Antibody Fv variants against a multi-ubiquitin domain-containing protein

The target is a multi-ubiquitin domain-containing protein from Actinomycetes: MSNTISADQADSRAASAGKPQRSYEIAVNGELSEVQNERMTFDQVVAIAYPVPPGPDTVYTVTFRGAKGRHHEGELAAGESVIVKKKGTAFDVTPTGKS

The starting Fv, with its heavy chain (HC) and light chain (LC) each numbered sequentially, is: VH: EVKLVESGEGLVKPGGSLKLSCAASGFTLSSSSMSWVRQTPEKRLDWVAYISFSGRSTYYADTVKGRFTISRDNARNTLYLQMSSLKSEDTAMYYCTRYVFGPEGWVMDVWGTGTTVTVSS VL: DIVMTQSQKFMSTSVGDRVSVTCKASQNVGDDLAWYQQKSGQSPKVVIYSASIRASGVPDRFTGSGSGTDFTLTISNVQSEDLAEYFCHQDDDDLETFGGGTKLEIK

Backbone model:
């Protein structure tokens, strides 16, 4: 959880410098979150779901729906990203065990 | 009971300004993103503007961009639409709407009763 | 903008019939489609969202189907209270759009 002033954590100074950053309403495991990145990576989504990892070797399955672009739904693999909408993109993050 | 009630109806000349209010009751406005949607005399529904639950992100239909400003006062549980440079094609019934989210998606589940804006010479 | 086309402006039916209202998106909107019912003198009310999910309190005679570009709202065993205008709506794009509406008339 970033500080209160910067729900736009990457650009809290940008609010004082003139231009507000856009934000996007997503759901992660049924919880509404407001993010400042239109492109959301596997690691970013996992970090929202599990800001304190269950363990250092945890493997995650991430699925999404309501994303922008060619693939509106599917599985988000490690190293991949999806483009989210102003609202409506949802992710499910499931720990699938240790490896 | 969840309710949305718009106010601020008016008859305005082209080029004029008007501010609409939307009072929310039965839920905390800060928990929901919101939109204004209008219905023209021909019954066409036009989405007008969107604001995120925090108020940090706003989006506008191209037809109103630069002329309309959506805002929220979460402490007063109230949504606003400031309209300026009004045109005859802005004549419509204006609804505020609440989005609900869940495992199945986002949807405008509550609409207000509407308030009429008439732009006429 | 994504254009939502409801090619049937008016449809007539009888109580007990099955009727289908169609909506075509100008590009793939996935399942980000909702159907709204508006009775005369009332605000719109959601009946289907996410293409196929019935909203709370909506009778199971209302069914949504389709994905991508071609969507259908089917009302089986039509009742007189189903007299309304029906609008499809997409929110796949940041700029949301509605179809032009289909007015269902009961003979």
């Amino acid at each position: 959880m970033s500080n209160t002033i910067s729900a736009d954590q990457a650009d809290s100074r940008a609010a004082s410098a003139g231009k507000p950053q856009r934000s996007y309403e997503i759901a992660v495991n049924g919880e509404l979150s407001e993010v400042q990145n239109e492109r959301m990576t596997f690691d970013q989504v996992v970090a929202i779901a599990y800001p304190v990892p269950p363990g250092p070797d945890t493997v995650y399955t991430v699925t999404f729906r309501g994303a922008k672009g060619r693939h509106h739904e599917g599985e988000l693999a490690a190293g991949e990203s999806v483009i989210v909408k102003k609202k409506g993109t949802a992710f499910d993050v499931t720990p699938t065990g240790k490896s | 009971e969840v309710k949305l009630v718009e106010s601020g109806e008016g008859l305005v000349k082209p080029g004029g300004s008007l501010k609409l209010s939307c009072a929310a009751s039965g839920f905390t406005l800060s928990s929901s993103s919101m939109s204004w949607v209008r219905q023209t005399p021909e019954k066409r529904l036009d989405w007008v503007a969107y604001i995120s639950f925090s108020g940090r992100s706003t989006y506008y239909a191209d037809t109103v961009k630069g002329r309309f400003t959506i805002s929220r006062d979460n402490a007063r549980n109230t949504l606003y639409l400031q309209m300026s440079s009004l045109k005859s094609e802005d004549t419509a019934m204006y609804y505020c709407t609440r989005y609900v989210f869940g495992p199945e998606g986002w949807v405008m589940d509550v609409w207000g009763t509407g308030t009429t804006v008439t732009v006429s010479s | 903008d994504i254009v939502m086309t409801q090619s049937q402006k008016f449809m007539s039916t009888s109580v007990g019939d099955r009727v289908s209202v169609t909506c075509k998106a100008s590009q793939n909107v996935g399942d980000d489609l909702a159907w709204y019912q508006q009775k005369s003198g009332q605000s719109p009310k959601v009946v289907i969202y996410s293409a196929s999910i019935r909203a709370s309190g909506v009778p199971d005679r209302f069914t949504g189907s389709g994905s991508g570009t071609d969507f259908t709202l089917t009302i089986s065993n039509v009742q007189s209270e189903d007299l309304a205008e029906y609008f499809c709506h997409q929110d796949d794009d940041d700029l949301e759009t509605f179809g032009g509406g289909t007015k269902l008339e009961i003979k």

All structures and outcomes here are computed predictions of the binding interface, not measurements.

Variant 1. The swaps are F to Y at HC position 53 and D to N at LC position 94. HC F53, in CDR-H2, rests on target E25, L32 and E34, while LC D94, in CDR-L3, pairs with target K68 and hydrogen-bonds to K86. Together they give a predicted affinity that is compromised. HC Y53 keeps the packing, but its hydrogen bond is to the backbone of target E34, and the one to E25 goes. LC N94 only leans on target K86. Losing an acid beside lysines may be the cost, though neither swap is isolated here.

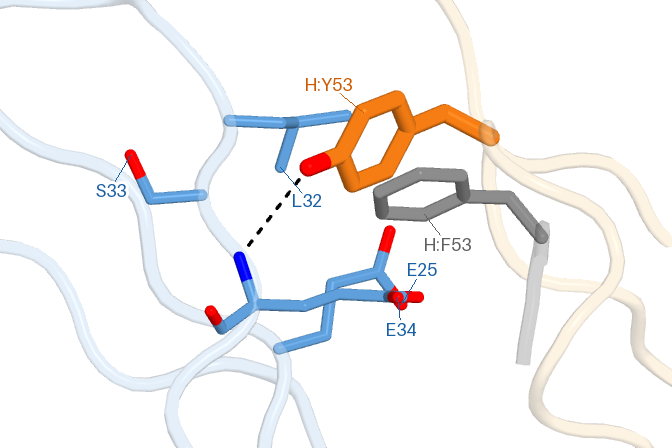
F to Y at HC 53 beside target E25, L32, S33 and E34, with the old side chain gray, the new one orange and target residues blue. These views use one predicted model apiece and draw its polar contacts as dashes; only those that persist from model to model count as bonds in the text.

Variant 2. CDR-H3 takes F to Y at HC position 101 and W to P at HC position 106. HC F101 touches target G30 and L32, and HC W106 covers I26, A27, L32, K87 and G88. The target is expected to find this an essentially unchanged partner, and the starting design remains the running best. HC P106 touches only target G88, while HC Y101 takes up A27 and G88 and hydrogen-bonds to E25 and the G88 backbone. The tyrosine may make up for the missing tryptophan.

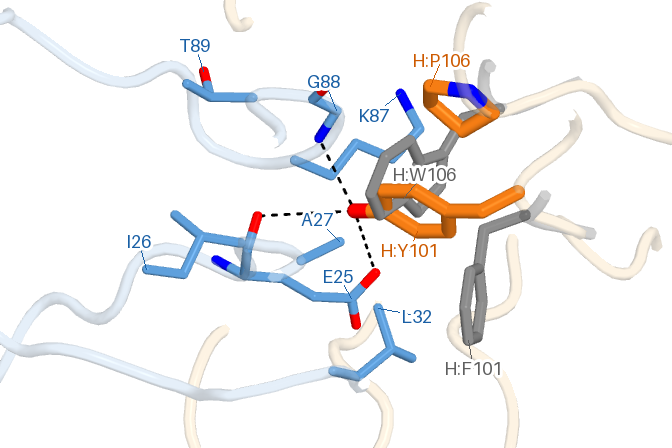
F to Y at HC 101 and W to P at HC 106, near target E25, A27, L32, K87 and G88.

Variant 3. The swap is S to K at HC position 33, where the CDR-H1 serine hydrogen-bonds to target E25. This form is predicted to grip the target far less tightly. No reliable bound arrangement emerges. Lysine might seem a natural partner for glutamate, but it is probably too long here, and target K86 and K87 lie nearby.

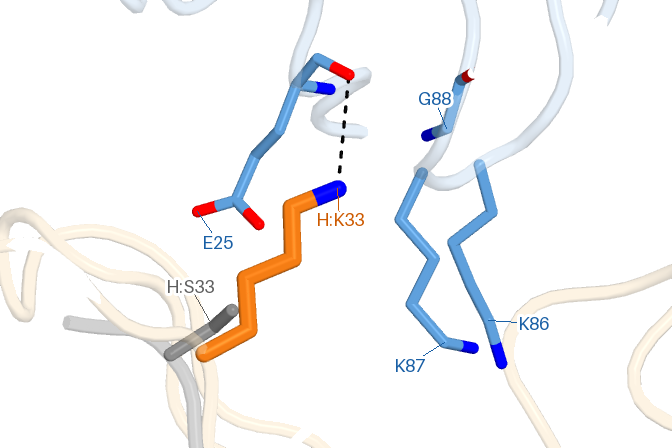
S to K at HC 33, near target E25, K86, K87 and G88.

Variant 4. The swaps are G to Y at LC position 30 and D to E at LC position 94. LC G30, in CDR-L1, only grazes target H72, and LC D94 engages K68 and K86. Carrying both, the binder is predicted to attach more firmly, and it becomes the running best. LC Y30 lies against target H72. LC E94 stays on target K86 but trades the K68 salt bridge for one with R22, and LC D92 moves from H72 to pair with K85. Added surface or better charge pairing could each explain the gain.

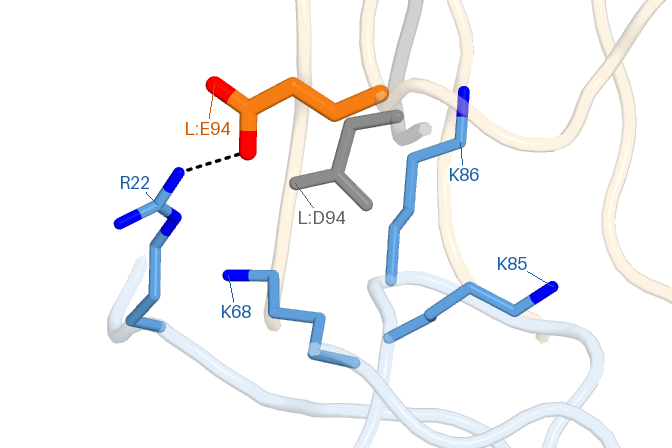
D to E at LC 94, near target R22, K68, K85 and K86.

Variant 5. F to Y at HC position 53 returns on its own. The phenylalanine now covers target E25, L32, S33 and E34. The variant behaves in the model as a binder equivalent to the running best and is not kept. HC Y53 preserves those contacts and hydrogen-bonds to the target E34 backbone, while HC S57 lets go of S23. Either ring seems to serve, which points to the LC swap as the likelier problem in variant 1, although the background differs.

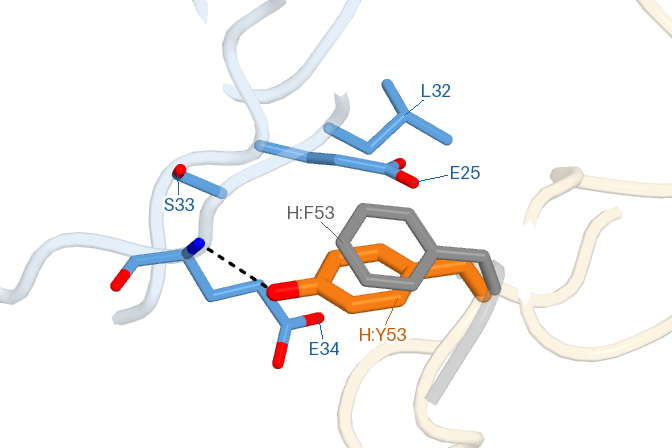
F to Y at HC 53 beside target E25, L32, S33 and E34, with the old binder overlaid on the new pose.

Variant 6. The swaps are S to K at HC position 52 and Y to N at HC position 99. HC S52, in CDR-H2, touches target E25 and hydrogen-bonds to E34, while HC Y99, in CDR-H3, rests on K87. Introduced together, they give a predicted affinity that is severely compromised. The model finds no convincing complex. Crowding by lysine at a serine site is plausible, but losing the tyrosine ring could matter too.

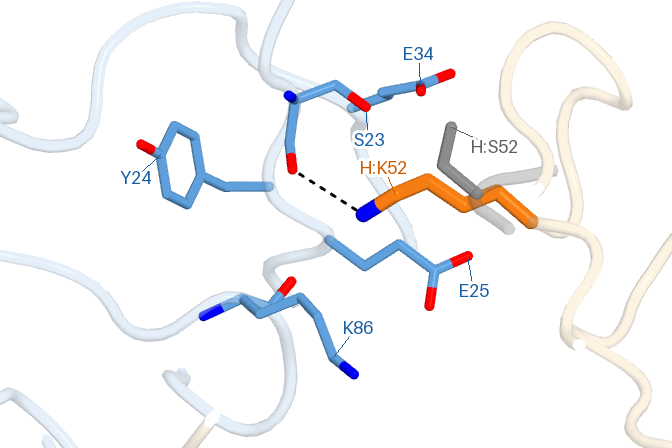
S to K at HC 52, near target S23, E25, E34 and K86.

Variant 7. The swaps are S to P at HC position 57 and D to M at LC position 32. HC S57, in CDR-H2, touches target R22 and hydrogen-bonds to the S23 backbone, and LC D32, in CDR-L1, pairs with K85. With these engineered in, the target is expected to find the binder a looser partner. HC P57 touches target S23 without the hydrogen bond, and LC M32 only brushes K85. The binder shifts, and HC S52 and HC F53 lose hydrogen bonds to target E34 and E25. Both new side chains lack polar groups that the old ones used, so either may be responsible.

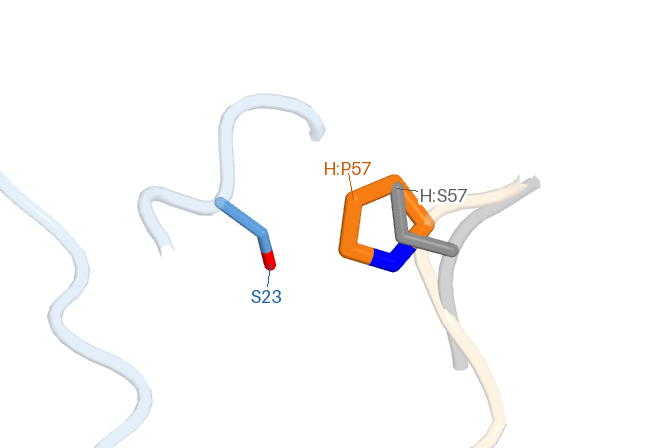
S to P at HC 57 beside target S23, with the old binder overlaid on the new pose.

Variant 8. The swap is F to N at HC position 53, whose ring spans target E25, L32, S33 and E34. The asparagine form is predicted to grip the target far less tightly. Its backbone still hydrogen-bonds to target E25, but all its packing disappears, and a new salt bridge from HC R56 to E34 does not compensate. Since tyrosine is tolerated, the broad aromatic face is probably what counts.

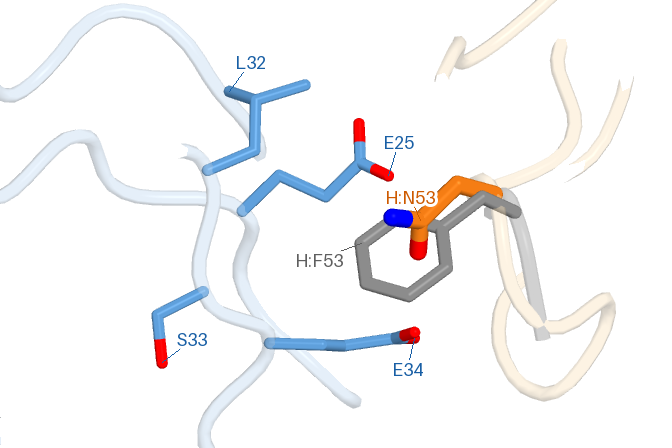
F to N at HC 53, beside target E25, L32, S33 and E34.

Variant 9. The swap is W to R at HC position 106, where the tryptophan covers target I26, A27, L32, K87 and G88. Carrying arginine, the binder is predicted to attach more firmly, making this the running best. HC R106 touches only target K87, a like charge, so its own contacts do not explain the gain. The binder does shift: HC R56 meets target E34, HC Y59 meets K87 and LC D31 pairs with R65, while HC S57 releases S23. The benefit may come from this repositioning.

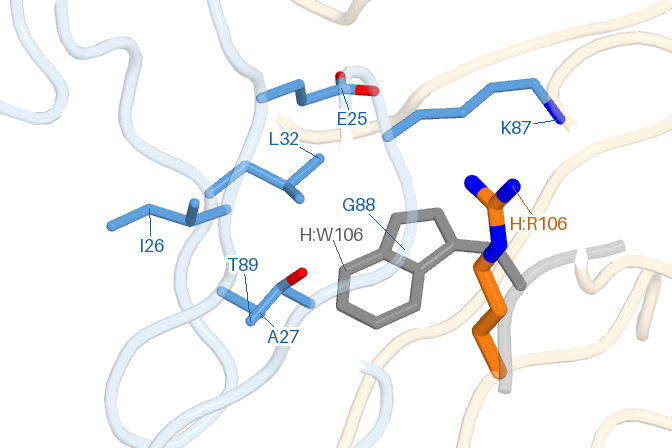
W to R at HC 106, near target I26, A27, L32, K87 and G88.

Variant 10. The swaps are F to Y at HC position 101 and D to N at LC position 31. HC F101 lies on target A27 and L32. LC D31, in CDR-L1, pairs with target R65 but sits close to the acidic E73. The variant behaves in the model as an improved binder and becomes the running best. HC Y101 extends its packing to target G88 and A90, and LC N31 gives up the salt bridge for hydrogen bonds to H72 and E73. Wider coverage and relief of repulsion may both contribute.

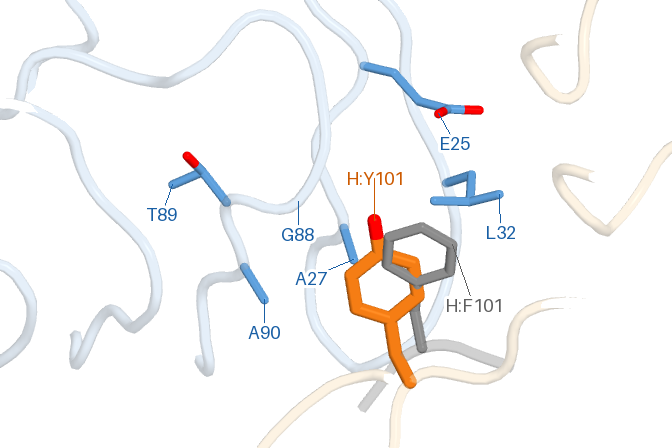
F to Y at HC 101, near target A27, L32, G88 and A90.

Variant 11. The swaps are S to F at HC position 57 and D to E at LC position 91. HC S57 now only skims target S23 and E34, while LC D91, in CDR-L3, pairs with K87. The two swaps give a predicted affinity that is compromised. HC F57 gains packing on target S23, Y24, E25 and E34, but LC E91 loses the salt bridge. Neighbouring contacts rearrange, with LC D92 losing its salt bridge to target K85 and LC D93 gaining one to K68. The longer acid may fit poorly, though the new ring could also be at fault.

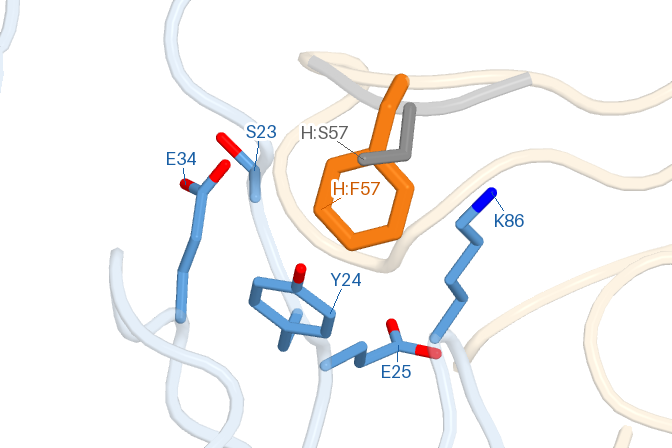
S to F at HC 57, near target S23, Y24, E25 and E34.

Variant 12. The swaps are S to Y at HC position 32 and R to P at HC position 106. HC S32, in CDR-H1, grazes target L32, and HC R106 rests on G88 near K87. The target is expected to find this a looser partner. HC Y32 makes no lasting contact and HC P106 still touches target G88, but the binder shifts and HC R56 loses its salt bridge to E34. Proline may alter the loop, yet it appeared in variant 2 without net loss, so the cause remains open.

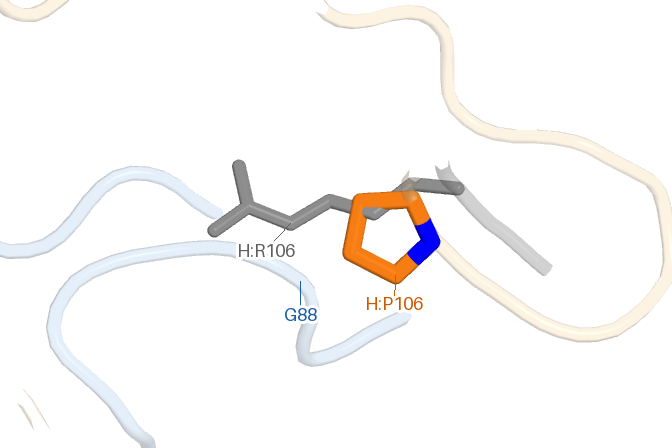
R to P at HC 106 beside target G88, with the old binder overlaid on the new pose.

Variant 13. CDR-H3 takes G to Q at HC position 102 and E to N at HC position 104. HC G102 hydrogen-bonds through its backbone to target R65, which HC E104 scarcely reaches. This form is predicted to grip the target about as tightly, and the running best stands. Both contacts are unchanged, probably because the hydrogen bond needs no side chain.

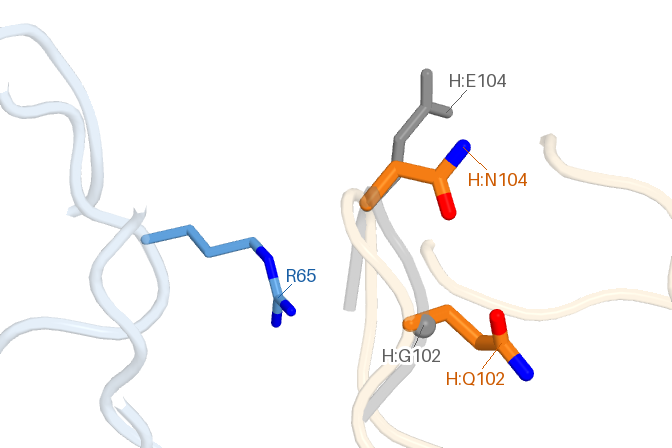
G to Q at HC 102 and E to N at HC 104, beside target R65.

Variant 14. The swap is D to S at LC position 92, in CDR-L3, which holds target K85 by a salt bridge and a backbone hydrogen bond. Carrying serine, the binder is predicted to attach with about equal firmness, and the swap is not kept. The backbone bond survives, and LC D93 adds one to target K87. The lost salt bridge seems dispensable, perhaps because LC D32 also pairs with target K85.

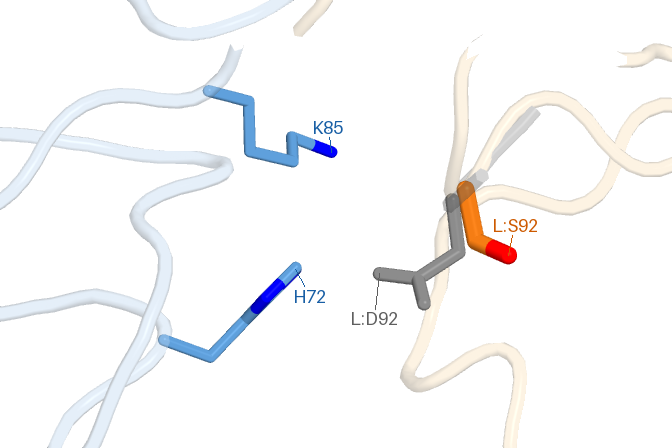
D to S at LC 92, near target H72 and K85.

Variant 15. Y to E at LC position 30 accompanies D to S at LC position 92. LC Y30 rests on target H72, and LC D92 binds K85. The variant behaves in the model as a binder equivalent to the running best, which stays in place. LC E30 still lies against target H72, and LC S92 keeps its backbone bond. The histidine contact apparently does not require a ring.

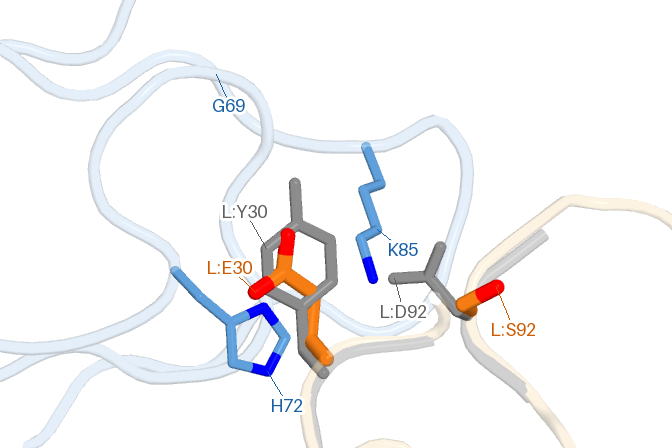
Y to E at LC 30 and D to S at LC 92, near target G69, H72 and K85.

The overall best is variant 10, with a confidently modelled interface and far better predicted binding than the start. It carries G to Y at LC 30, D to N at LC 31, D to E at LC 94, F to Y at HC 101 and W to R at HC 106: VH: EVKLVESGEGLVKPGGSLKLSCAASGFTLSSSSMSWVRQTPEKRLDWVAYISFSGRSTYYADTVKGRFTISRDNARNTLYLQMSSLKSEDTAMYYCTRYVYGPEGRVMDVWGTGTTVTVSS VL: DIVMTQSQKFMSTSVGDRVSVTCKASQNVYNDLAWYQQKSGQSPKVVIYSASIRASGVPDRFTGSGSGTDFTLTISNVQSEDLAEYFCHQDDDELETFGGGTKLEIK

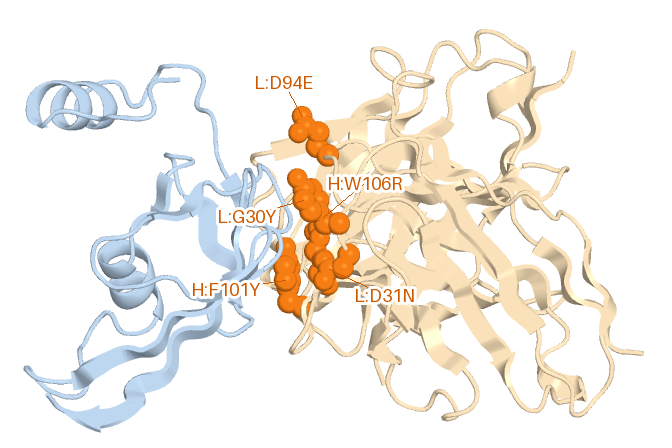
The final complex, with the target pale blue, the binder pale orange and side chains that differ from the start as orange spheres.

Over the target's strand residues E25 and L32 to E34, the predictions favor an aromatic ring at HC 53, either F or Y, and strongly disfavor asparagine. Around it, HC Y50, HC S54 and HC R56 supply polar partners for target E25 and E34. The models favor keeping serine at HC 33 and, less certainly, HC 52, and avoiding lysine at both. The preferred design covers target A27, L32, G88 and A90 with HC Y101, and does better with arginine than tryptophan at HC 106, for reasons that seem indirect.

Facing target K85 to K87, the predictions favor acids: D at LC 32 and LC 91, and E at LC 94 and LC 96. Variants that remove the charge at LC 32 or LC 94, or lengthen LC 91, fare worse, though each carries a second swap. The charge at LC 92 is optional. Near target H72 and E73, the favored design has a neutral amide at LC 31 and a side chain that reaches the histidine at LC 30, where Y or E serves. Target R65 is held by the backbone of HC 102 and HC 103, and the side chains tried at HC 102 and HC 104 make little predicted difference.